Interviewer: A phenylalanine near the end of a helix marks this site on a nucleotidyltransferase domain protein from Moorella.

The target is: MMAAKDLAIARKVKERLTGKIPLYEVRLFGSRARGQASPDSDLDLYLETGPLSREQKRLISEVAWEVGFENDVVIVPLAVNRNEALNGPFSISPLYRSIKKEGIKV

The starting minibinder is: MLEEVKGMSKSEVLDKAVKEGIISRKMARSLFQNEEFLDRIASYAREGKTDEMLEYLAKKLKLNGSNARKKREALFKLAAMLAAAQ

How do they meet?

Designer: The structures and binding effects described here are all computed, not measured. That phenylalanine, target F69, touches binder M27, L31, L61 and L75. Beside it lies target W65, and around them are the acidic D40, D42, E62, E66, E70 and D72.

Interviewer: The first trial makes binder mutations R29->L and N34->I. R29, in helix 2, forms a salt bridge with target D42 and touches V74; loop residue N34 rests on target W65.

Designer: Predicted affinity decreases sharply, and no reliable binding pose emerges. Losing the salt bridge may contribute, but either mutation could be responsible.

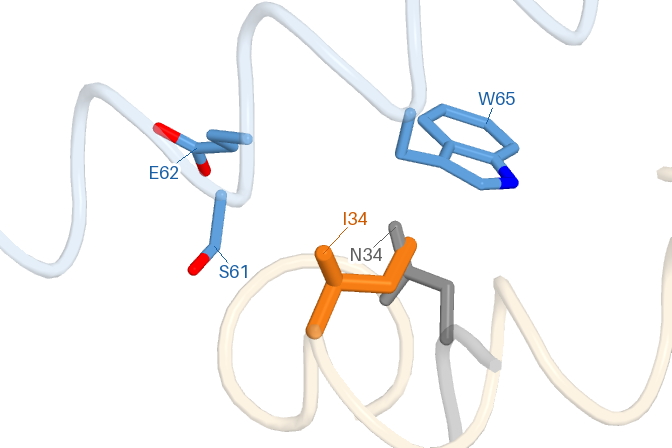
N34->I near target S61, E62 and W65, with the old side chain gray, the new orange and target residues blue. Throughout, dashed lines are the polar contacts of just the one model drawn; the description keeps to bonds found in a majority of the models.

Interviewer: What about L31->Q in helix 2 and L75->P in helix 5? Both leucines touch target F69.

Designer: There is a large decrease in predicted affinity, with the binder's placement uncertain. Glutamine makes a hydrophobic contact polar, and proline probably disrupts its helix.

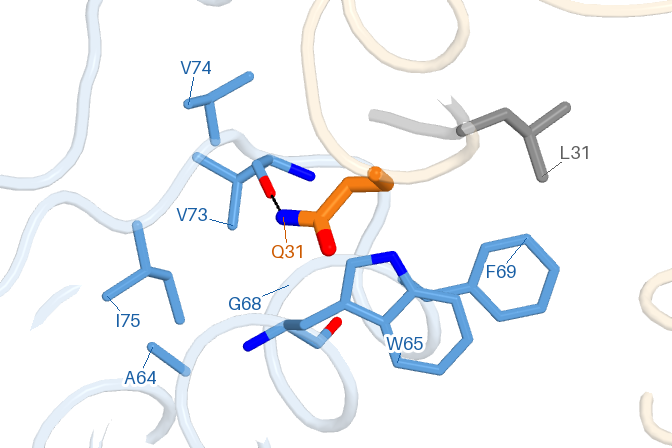
L31->Q near target W65, G68 and F69.

Interviewer: Next come S30->V and L61->V. S30, in helix 2, hydrogen-bonds to target W65; L61, in helix 4, contacts target W65, E66 and F69.

Designer: Predicted affinity increases, making this the parent, the design that further mutations build on. V30 keeps the backbone hydrogen bond and nestles among target W65, G68, F69, V73 and V74, while V61 retains W65 and F69. Filling that hydrophobic patch plausibly helps, though this trial cannot apportion credit.

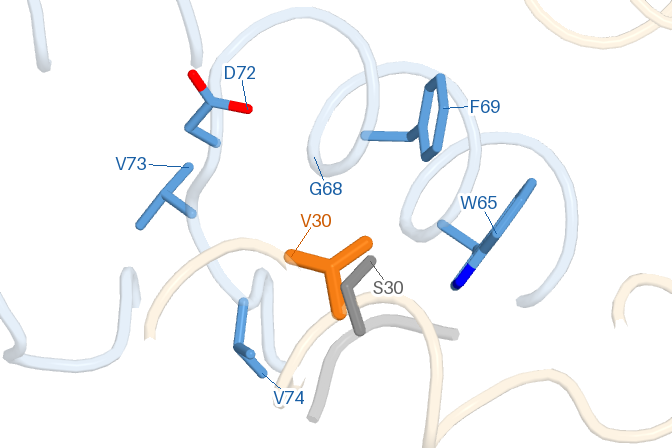
S30->V among target W65, G68, F69, V73 and V74.

Interviewer: And R29->N with L75->Y? R29 now hydrogen-bonds to the target's D40 backbone besides contacting D42 and V74; L75 meets target F69.

Designer: Predicted affinity decreases steeply, leaving no dependable pose. Asparagine lacks arginine's reach and charge, and tyrosine may crowd F69.

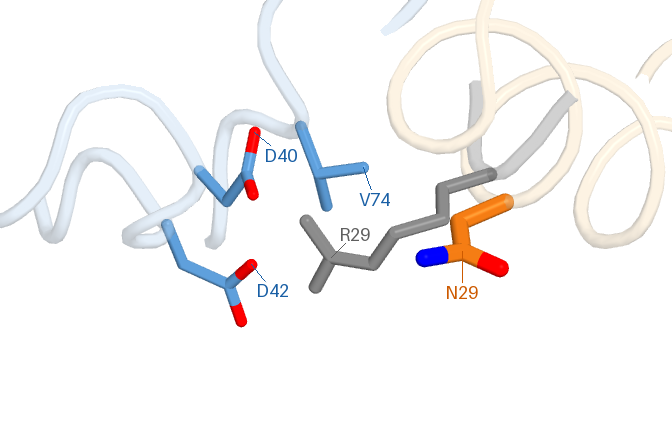
R29->N, overlaid on the parent's pose, near target D40, D42 and V74.

Interviewer: Helix 4 takes K60->N and V61->W. K60 pairs with target E66, and V61 lies against target W65 and F69.

Designer: The pair greatly decreases predicted affinity. The binding arrangement is unresolved, but a lost charge pair and an oversized ring are both plausible causes.

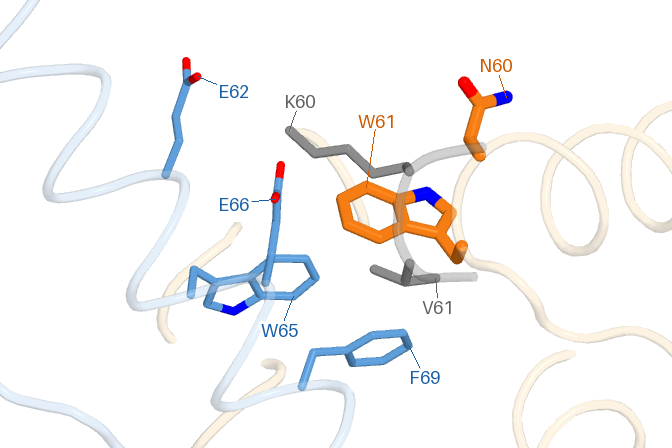
V61->W and K60->N near target E62, W65, E66 and F69.

Interviewer: What does L75->M do alone, where leucine touches target F69?

Designer: It increases predicted affinity and joins the parent. M75 still touches F69, binder F37 now reaches that ring, and binder K62 gains a backbone hydrogen bond to target E70, although some packing elsewhere is lost. Flexible methionine may let the binder settle better around F69.

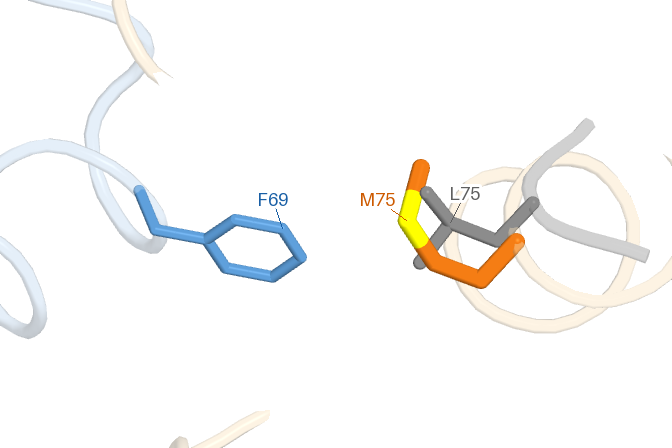
L75->M beside target F69.

Interviewer: And T50->Y, at a helix 4 position without persistent target contact?

Designer: Predicted affinity is essentially unchanged, so the parent keeps T50. Tyrosine finds no lasting contact either, which probably explains it.

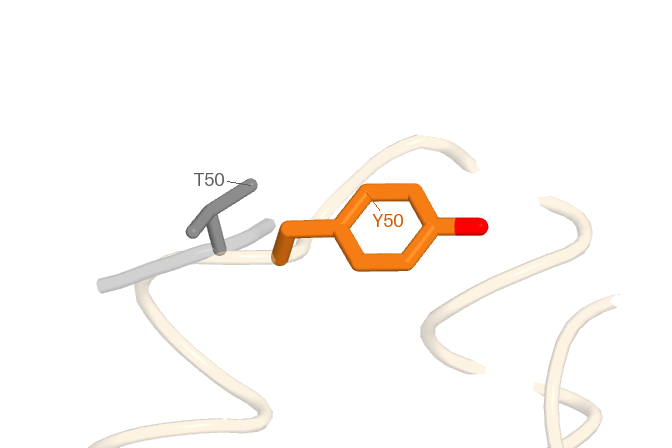
T50->Y, with no target residue close enough to draw.

Interviewer: Now Q33->N and K71->E. Q33, in helix 2, touches target V74. K71, in helix 5, hydrogen-bonds to the target backbone at F69 and E70 and forms a salt bridge with D72.

Designer: Predicted affinity decreases. N33 only grazes W65 and V74, and E71 disengages, while binder K26 picks up D72. Glutamate probably suits neither that acid nor the backbone carbonyls.

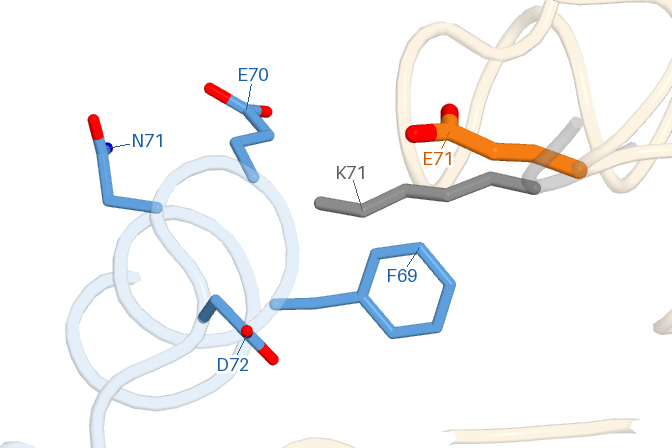
K71->E near target F69, E70 and D72.

Interviewer: Suppose that lysine, with those same contacts, changes alone: K71->V?

Designer: The decrease in predicted affinity is large. Valine touches target F69 but loses the polar bonds, and binder K26 pairing with D72 apparently cannot compensate. Lysine's long, charged side chain seems well suited to capping the target helix.

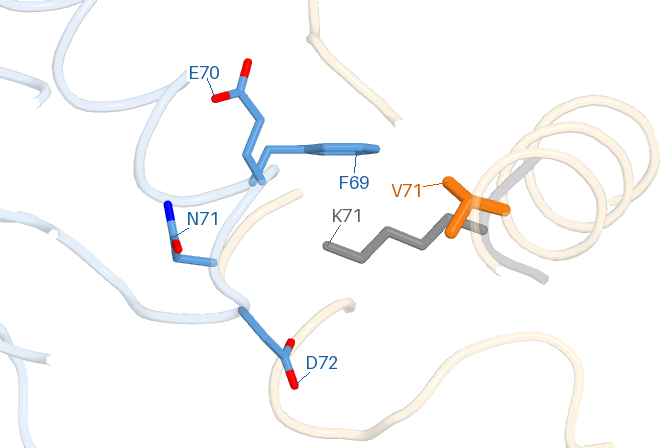
K71->V near target F69, E70 and D72.

Interviewer: How about V30->S with K62->E? V30 fills the hydrophobic patch. Loop residue K62 touches and hydrogen-bonds to target E70, near the like-charged R16.

Designer: Together they decrease predicted affinity substantially. Serine hydrogen-bonds to target W65 but gives up valine's packing, a likely cost. E62 gains a salt bridge with R16 but sits near negative E70.

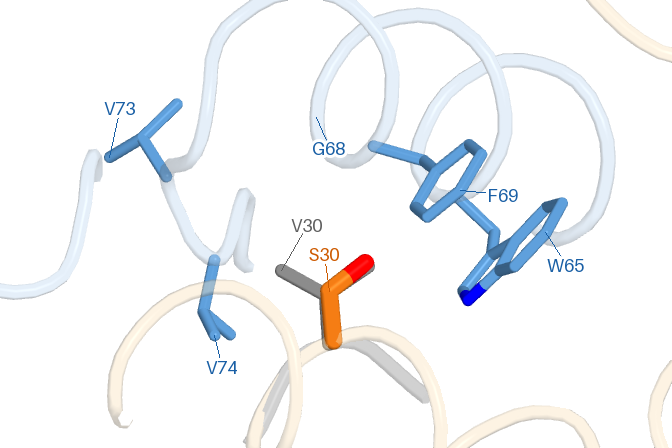
V30->S among target W65, G68, F69, V73 and V74.

Interviewer: Another trial combines K62->E, beside target R16 and E70, with K71->Q, where lysine holds target F69, E70 and D72.

Designer: Predicted affinity decreases markedly. E62 again pairs with R16, but Q71 makes no stable contact. Neutral glutamine seems unable to replace lysine's charge.

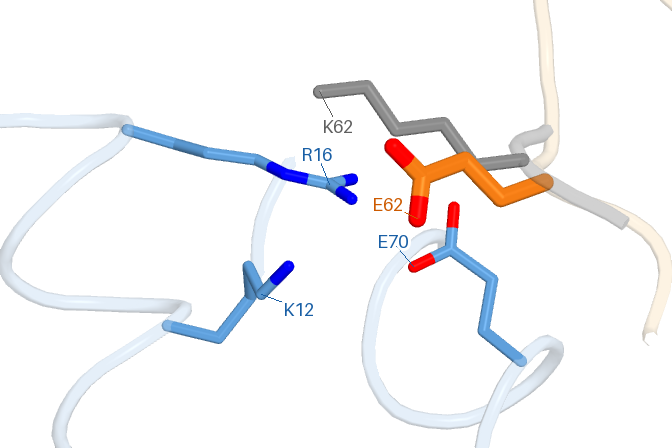
K62->E near target K12, R16 and E70.

Interviewer: And K62->E, from the same surroundings, with E36->T? E36, in helix 3, has no regular target partner.

Designer: Predicted affinity holds about level, and the parent stays. T36 remains unengaged, and E62's attraction to R16 may be offset by repulsion from E70. This points to V30->S and K71->Q as the main costs in the previous two trials.

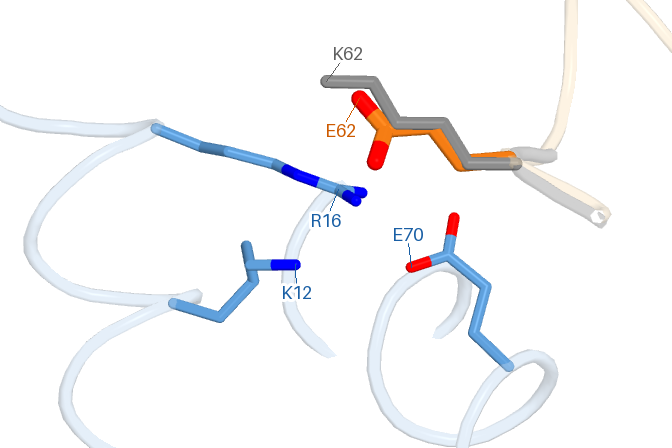
K62->E beside target K12, R16 and E70.

Interviewer: What of F32->R in helix 2 and A68->S in helix 5? Neither original residue consistently touches the target.

Designer: An increase in predicted affinity carries both into the parent. Neither new residue engages the target. Binder K60 shifts its packing from target W65 to E66, V61 regains W65, and K62 loses its hydrogen bond to E70. These contacts don't clearly explain the gain.

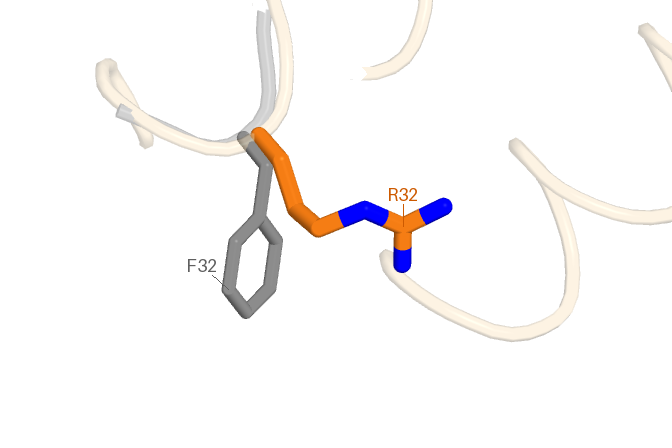
F32->R, with no target residue close enough to draw.

Interviewer: Consider S11->Y with V30->S. S11, in helix 1, lacks a steady target partner; V30 sits against target W65, F69 and their neighbors.

Designer: Predicted affinity again decreases heavily. Y11 stays off the interface, while S30 trades packing for a side-chain hydrogen bond to W65. Binder Q33, F37 and L63 lose contacts too, suggesting that valine helps seat the surrounding interface.

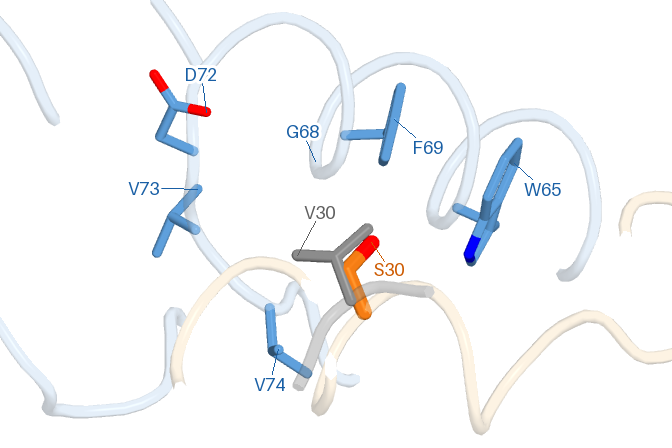
V30->S near target W65, G68, F69 and V74.

Interviewer: What follows from R29->F and M75->V? R29 engages target D40, D42 and V74; M75 touches target F69.

Designer: A steep decrease in predicted affinity. F29 merely brushes V74, and V75 hardly reaches F69. Phenylalanine cannot replace arginine's polar bonds, and valine is probably too short, though their effects aren't separated.

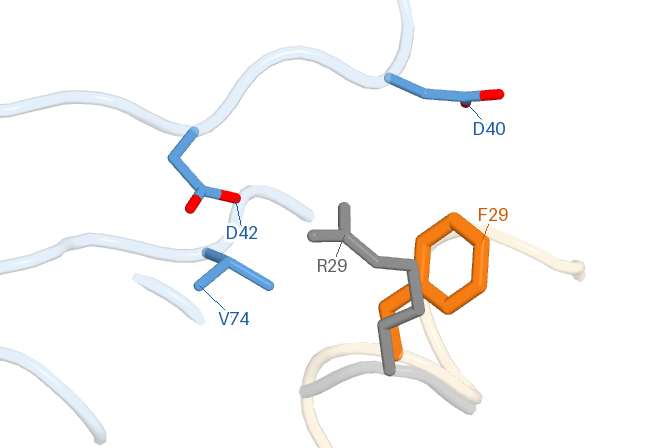
R29->F near target D40, D42 and V74.

Interviewer: And V30->Y with L63->A? V30 occupies the patch beside target W65, and loop residue L63 leans on target F69.

Designer: Predicted affinity decreases greatly, and the binder has no convincing placement. Tyrosine may overfill the patch, while alanine may leave a gap beside F69.

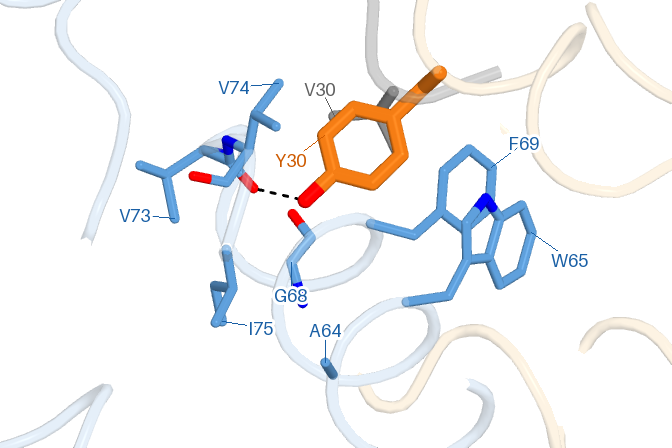
V30->Y among target W65, G68, F69, V73 and V74.

Interviewer: Which design comes out best?

Designer: The one carrying S30->V, L61->V, L75->M, F32->R and A68->S, with predicted affinity far above the start.

Its sequence is: MLEEVKGMSKSEVLDKAVKEGIISRKMARVLRQNEEFLDRIASYAREGKTDEMLEYLAKKVKLNGSNSRKKREAMFKLAAMLAAAQ

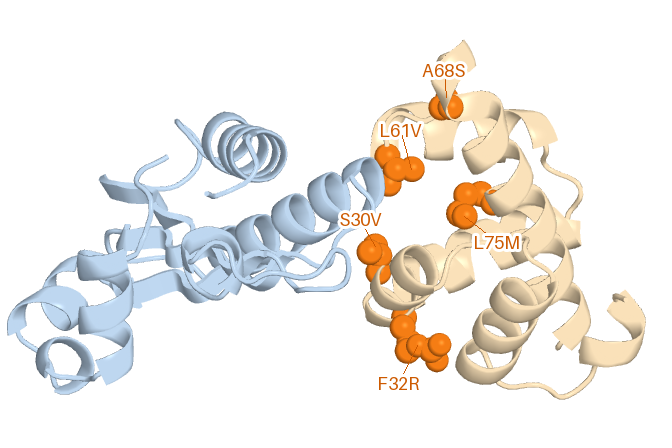
The final complex, target pale blue and binder pale orange, with side chains that differ from the start as orange spheres.

Interviewer: So what does this target want from a binder?

Designer: The predictions favor a snug hydrophobic center around target W65 and F69: compact valine at binder position 30 and flexible methionine at 75, supported by M27, L31, F37, V61 and L63. At the rim, they favor long, positive side chains, most clearly K71 for target D72 and the nearby backbone. R29 for target D42 and K60 for target E62 and E66 fit that pattern, though both change only alongside other mutations.

They argue against removing those charges, putting serine at 30 or, on evidence from paired mutations, placing bulky aromatics at 30, 61 or 75, glutamine at 31, or proline or valine at 75.